The target was an ASCH domain-containing protein from Enterococcus.

Target sequence: MEQQHPTIHTLKIETEFFKAVKERRKTFEIRKNDRNFQVGDILILEEYMNGMYLDDECEAEVIYITDYAQREGYVVLGIELH

Starting nanobody, numbered sequentially: QVQLQESGGGLVQAGDSLRLSCTTSGSTFSKLVMGWFRQAPGEEREFGASIFSSGYTSYADSVKGRFTISRDNAKNTVYLQMNSLKAEDTAVYYCAALEPRGGSYPNDYNYWGQGTQVTVSS

Predicted complex (target, then binder):
Amino acid sequence: MEQQHPTIHTLKIETEFFKAVKERRKTFEIRKNDRNFQVGDILILEEYMNGMYLDDECEAEVIYITDYAQREGYVVLGIELH
Amino acid sequence: QVQLQESGGGLVQAGDSLRLSCTTSGSTFSKLVMGWFRQAPGEEREFGASIFSSGYTSYADSVKGRFTISRDNAKNTVYLQMNSLKAEDTAVYYCAALEPRGGSYPNDYNYWGQGTQVTVSS
């Protein structure tokens, strides 16, 4: 089966990290890989604080993945903001 | 919450063009990921094209170069311009929306229209 559809993941991101990502200072996400992330996947990162969504989000593509030096089940996702 | 209404389907000849529209109601359209999918008789529903709130677009290889997805946030409408239509494009075309707060596993388009039939005769 050819993968023609981009795989889209919607993820919560706490305000501090959201701001850093939007300012292109934070170009990665450390996540439990319960979503089987792949290079080319699209992340919709939804700002979240104190149990509520803040009605802001950003979109980024996964361009690199490694589990080097991570706890079991966690990956570092290199991301490029759209 | 989000309702989708497709229009623009019909019967056309191979080589013709057709433009589908999908109007949304009941949500903030500009935040939705919008997509067009299609289903031919006896086949599984397949991806055609998507457009993100950022304007980023993606296409299935089978339609790339022939179909163009676009959105007009002021009109809460997504379009699919289909050029150089072939008999194998015959299908019911569905508009779909992914509302990010859905928070599910991948490609969780939460809302679907009823579909519009496109028939391409040879």

Every structure and effect on binding described here came from computation rather than experiment.

## Variant 1: F52G+P100M

In the starting nanobody, the first template, Phe52 of CDR2 lay against target Pro6, Ile8, Ile42 and Glu59, while Pro100 of CDR3 touched target Ile44. The variant was a far poorer predicted binder and could not be placed reliably. Stripping an aromatic ring from a largely hydrophobic patch probably hurt, although neither replacement was tested alone.

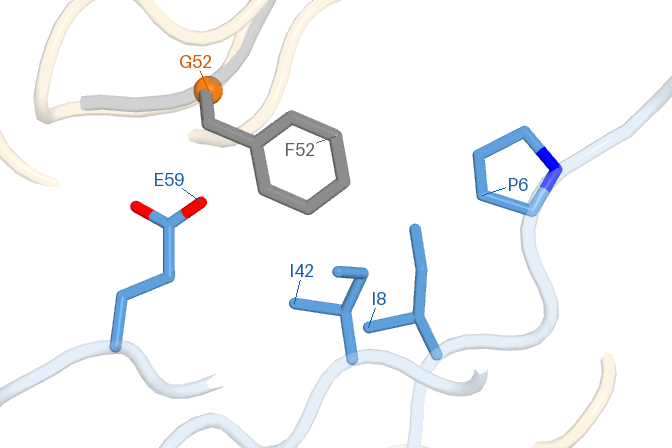
F52G on the template's pose, with the old side chain gray, the new residue orange, and target Pro6, Ile8, Ile42 and Glu59 blue. Here and below, any dashes link polar atoms that lie close in one sampled model; only those that persist from model to model count as bonds in the text.

## Variant 2: S54R+R101M

Ser54 of CDR2 hydrogen-bonded to target Glu59. Arg101 of CDR3 formed a salt bridge with target Asp55 and also contacted Glu46 and Tyr53. Replacing both gave a much poorer predicted binder. No dependable pose emerged, so crowding at 54 and lost charge pairing at 101 remained conjectures.

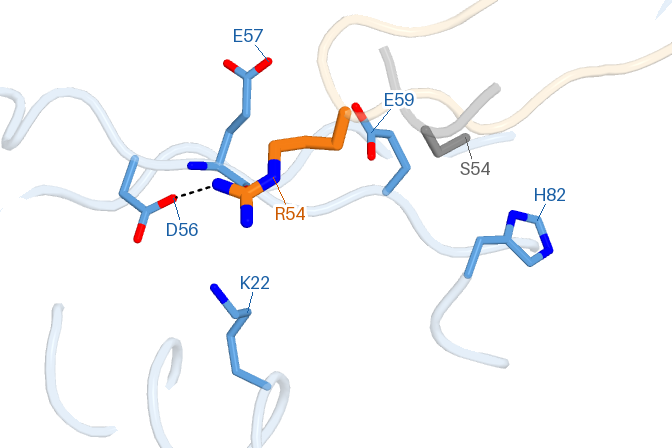
S54R with target Lys22, Asp56, Glu57, Glu59 and His82.

## Variant 3: S53M+S58V

In CDR2, Ser53 grazed target Glu59, and Ser58 rested on target Pro6. This pair made a far better predicted binder, which became the template. Met53 reached target Ile44 and Glu59, Val58 stayed on Pro6, and binder Ser50 gained a hydrogen bond to target His5. Nonpolar side chains plausibly suited the isoleucine and proline better than serines did, though their separate contributions were unknown.

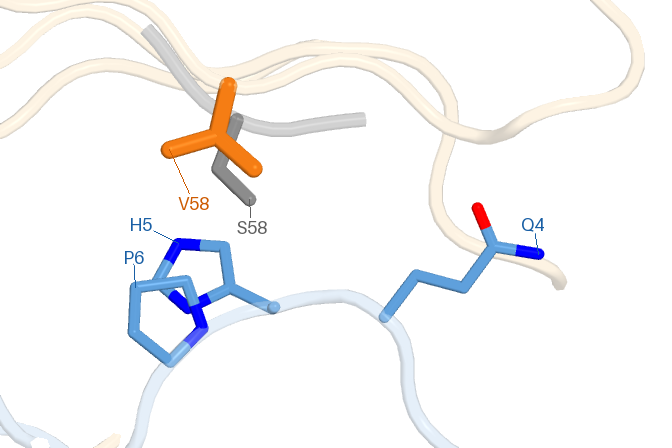
S58V with target Gln4, His5 and Pro6.

## Variant 4: V58H+Y59Q+Y105E

Binder Val58 touched target Pro6, neighboring Tyr59 had no lasting partner, and Tyr105 of CDR3 leaned on target Arg35. The result was a poorer predicted binder. His58 contacted target Pro6 and Ile42 and Gln59 brushed Gln4, but Glu105 held onto nothing. Losing the ring against Arg35 may have contributed; an opposite charge did not guarantee a salt bridge.

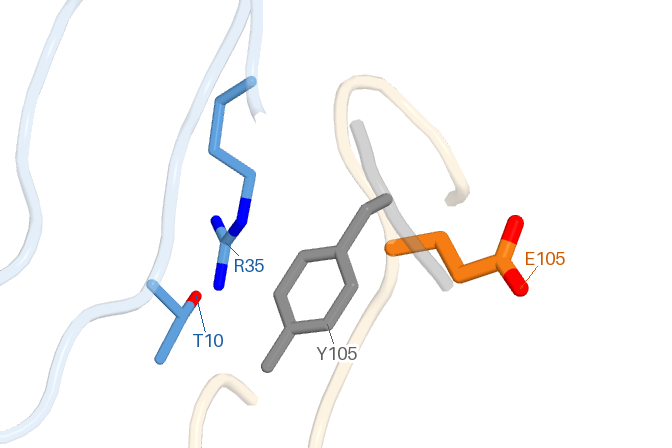
Y105E with target Thr10 and Arg35.

## Variant 5: S50G+P100A

Ser50 of CDR2 hydrogen-bonded to target His5, and binder Pro100 sat against target Ile44. The variant proved a poorer predicted binder. Glycine had no hydroxyl to offer His5, and Ala100 only skimmed target Thr10, Ile44 and Glu46. Either truncation could have loosened the fit.

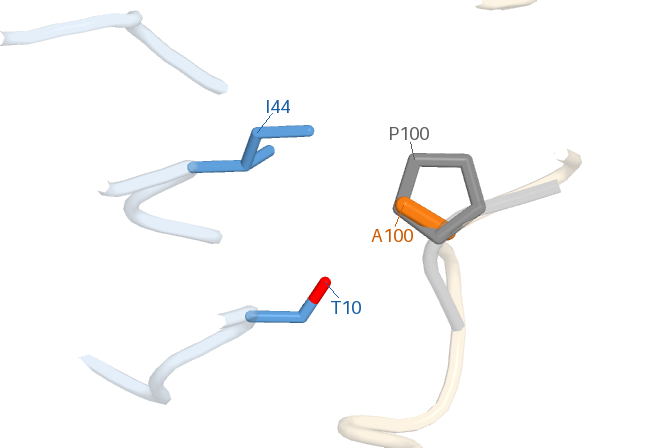
P100A with target Thr10 and Ile44.

## Variant 6: S54I

Binder Ser54 hydrogen-bonded to target Glu59 through both backbone and side chain. This single replacement produced a far poorer predicted binder. Ile54 kept the backbone bond and touched target Glu59 and His82, but the hydroxyl bond disappeared, and CDR3 contacts rearranged. Added bulk apparently could not substitute for a small donor beside the carboxylate.

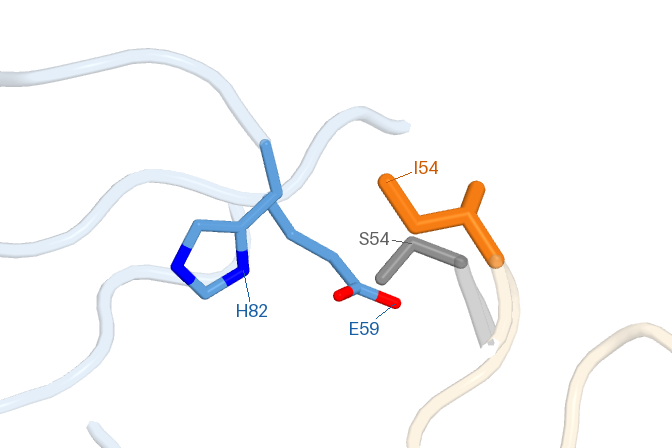
S54I with target Glu59 and His82.

## Variant 7: Y105T+Y109F+N110D

In CDR3, Tyr105 touched target Arg35, Tyr109 both packed against and hydrogen-bonded to target His5, and Asn110 had no stable contact. Together the replacements yielded a poorer predicted binder. Thr105 met target His9 instead, Phe109 kept only the packing, and Asp110 remained unengaged. Losing either tyrosine's interaction could have explained the decline.

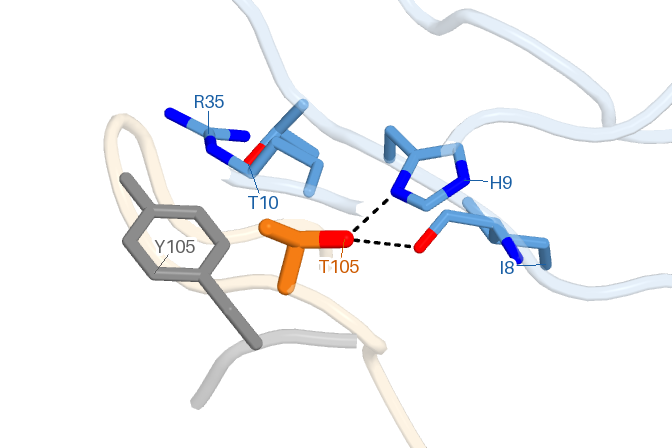
Y105T with target Ile8, His9, Thr10 and Arg35.

## Variant 8: S54N+V58P+P106V

Binder Ser54, Val58 and Pro106 contacted target Glu59, Pro6 and Thr7, respectively. A much poorer predicted binder resulted. All three contacts survived, with Asn54 adding a hydrogen bond to target His82 and Val106 reaching Ile8, so local contacts did not explain it. However, the pose shifted and binder Asn107 lost its backbone pairing with Ile8, perhaps because adding and removing prolines altered backbone shape.

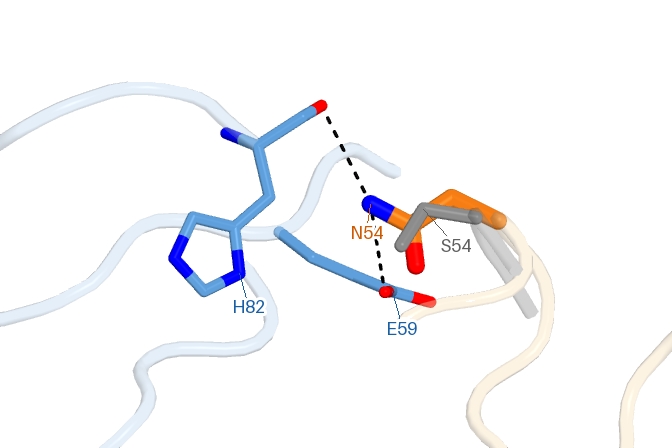
S54N with target Glu59 and His82.

## Variant 9: S50R+S54D

Binder Ser50 and Ser54 hydrogen-bonded to target His5 and Glu59, respectively. With both charged, the nanobody was a far poorer predicted binder and had no trustworthy pose. Arginine may have crowded His5, and aspartate may have repelled Glu59.

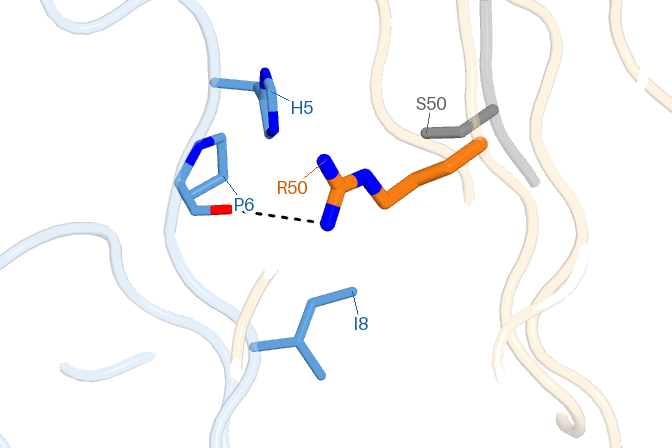
S50R with target His5, Pro6 and Ile8.

## Variant 10: V33I+F52N+Y105E

Val33 of CDR1 grazed target Ile44, binder Phe52 covered target Ile8, Ile42 and Glu59, and Tyr105 met target Arg35. This combination was a much poorer predicted binder. It docked differently, with Ile33 against target Asn50, Asn52 near Met49 and Asn50, and Glu105 making only glancing contacts. As in variant 1, losing Phe52 was a plausible but unisolated cause.

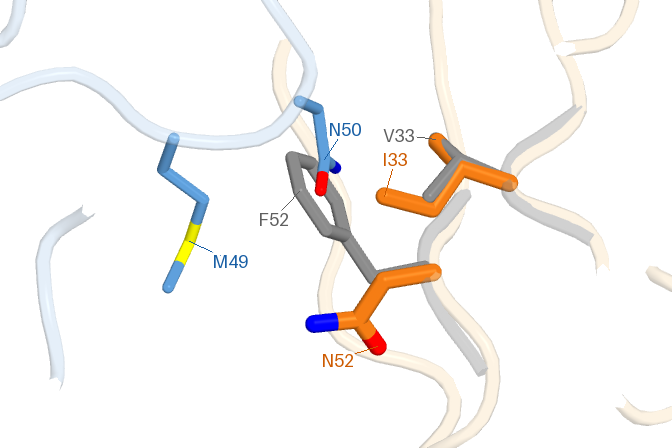
V33I+F52N with target Met49 and Asn50, the template laid onto the new pose.

## Variant 11: Y105I

The ring of binder Tyr105 lay against target Arg35. Isoleucine there made a poorer predicted binder. It found no lasting partner, and binder Asn107 lost contacts with target Ile8 and Thr10. Giving up the Arg35 contact without compensation seemed costly.

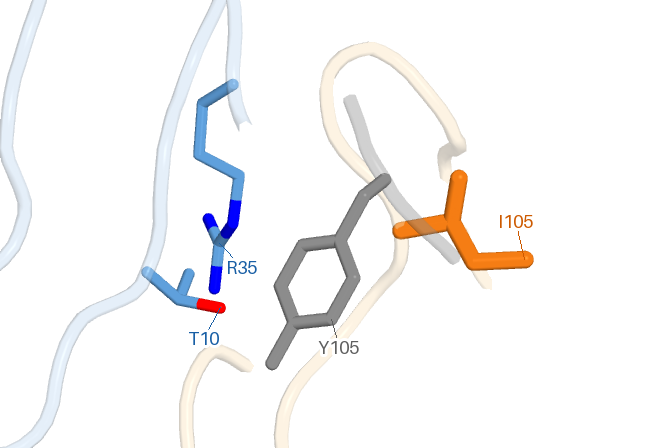
Y105I with target Thr10 and Arg35.

## Variant 12: S54T+N107M+Y109S

Binder Ser54 bonded to target Glu59, Asn107 to target Ile8 and Thr10, and Tyr109 to target His5. The variant came out a poorer predicted binder. Thr54 kept a side-chain bond to Glu59, but Met107 left the target strand for His5, which Ser109 no longer reached. The lost CDR3 hydrogen bonds likely outweighed new packing elsewhere on Ile8.

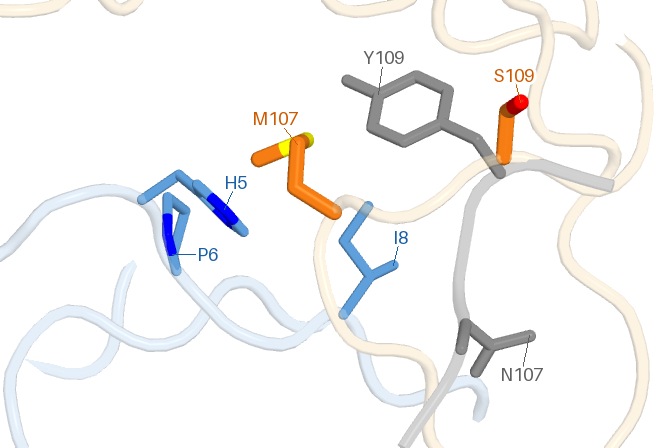
N107M+Y109S with target His5, Pro6 and Ile8, the template laid onto the new pose.

## Variant 13: V33I+G102D+Y105S

Binder Val33 only brushed target Ile44, Gly102 of CDR3 had no regular partner, and Tyr105 rested on target Arg35. This variant was a better predicted binder and became the template.

Ile33 packed against target Ile8, and Asp102 formed salt bridges with target Lys12 and Arg35. Ser105 made no stable contact, and binder Arg101 lost its salt bridges. Aspartate may have compensated for the missing tyrosine by engaging Arg35 another way, but no replacement could be credited alone.

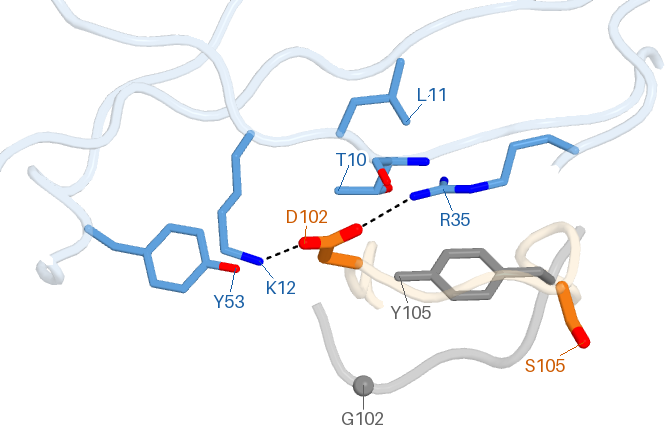
G102D+Y105S with target Thr10, Lys12, Arg35 and Tyr53, the previous template laid onto the new pose.

## Variant 14: M53Y+V58M

Binder Met53 and Val58 sat on target Ile44 and Pro6, respectively. Enlarging both gave a far poorer predicted binder with no reliable placement. One or both sites may have lacked room for the extra bulk.

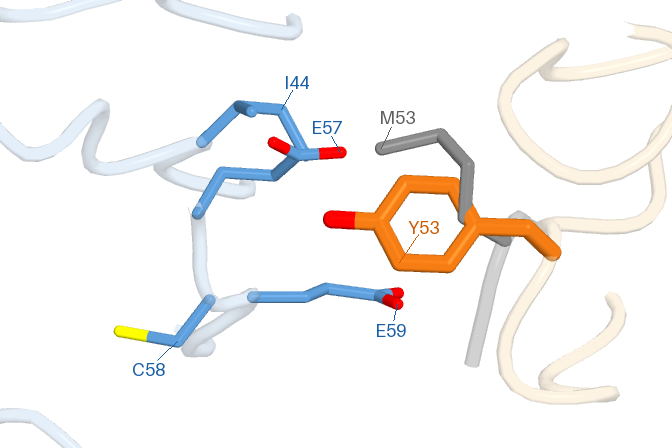
M53Y with target Ile44, Glu57, Cys58 and Glu59.

## Variant 15: S54R+D102E

Binder Ser54 hydrogen-bonded to target Glu59, while Asp102 paired with target Lys12 and Arg35. The outcome was a poorer predicted binder. In a shifted pose, Arg54 touched target Cys58 and approached the like-charged Lys22. Glu102 kept the Arg35 bridge and reached target His9 and Thr10, but lost Lys12. Repulsion and the missing Glu59 bond were plausible causes.

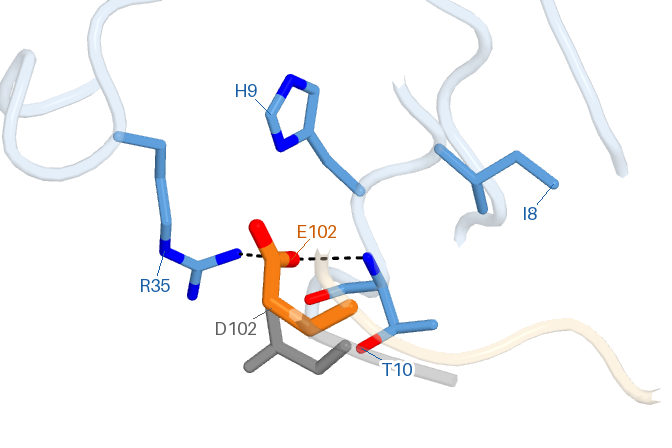
D102E with target Ile8, His9, Thr10 and Arg35, the template laid onto the new pose.

## Variant 16: P106T

Pro106 of CDR3 lay against target Thr7 and His9. Threonine made a better predicted binder and was kept. Its backbone hydrogen-bonded to that of target Ile8, and binder Ser104 paired likewise with target Thr10. Unlike proline, threonine has a backbone NH and no constraining ring, which probably let the loop align with the target strand. The gain came despite binder Asp102 approaching the like-charged target Glu46.

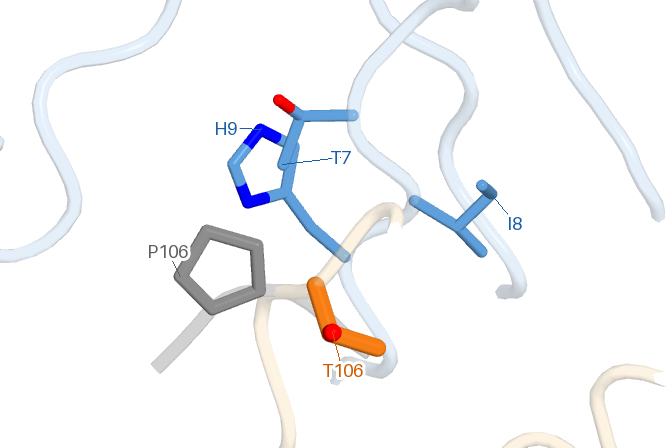
P106T with target Thr7, Ile8 and His9.

## The resulting design

Variant 16 was the best overall and a far better predicted binder than the start, carrying V33I+S53M+S58V+G102D+Y105S+P106T.

Final sequence: QVQLQESGGGLVQAGDSLRLSCTTSGSTFSKLIMGWFRQAPGEEREFGASIFMSGYTVYADSVKGRFTISRDNAKNTVYLQMNSLKAEDTAVYYCAALEPRDGSSTNDYNYWGQGTQVTVSS

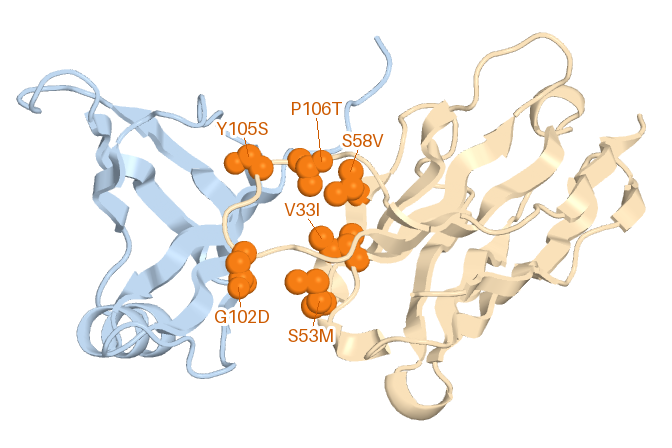
The final complex, with the target pale blue, the binder pale orange and side chains differing from the start as orange spheres.

## What the predictions favored

The predictions favored nonpolar cover for target Pro6, Ile8, Ile42 and Ile44, supplied by binder Phe52 with Ile33, Met53 and Val58. Around it they favored hydroxyl groups: binder Ser54 for target Glu59, and Ser50 and Tyr109 for target His5.

In CDR3, they favored backbone pairing from positions 104 and 106 to target Thr10 and Ile8, with threonine preferred over proline at 106. Target Arg35 appeared to need a partner, a role filled finally by binder Ser104 and Ser105, since the Asp102 salt bridges did not persist.

The clearest things to avoid were isoleucine at binder 54 or 105, each tested alone. Combined replacements argued more tentatively against any other departure from Ser54, removing Phe52, enlarging 53 and 58 together, or giving up the hydroxyls facing target His5.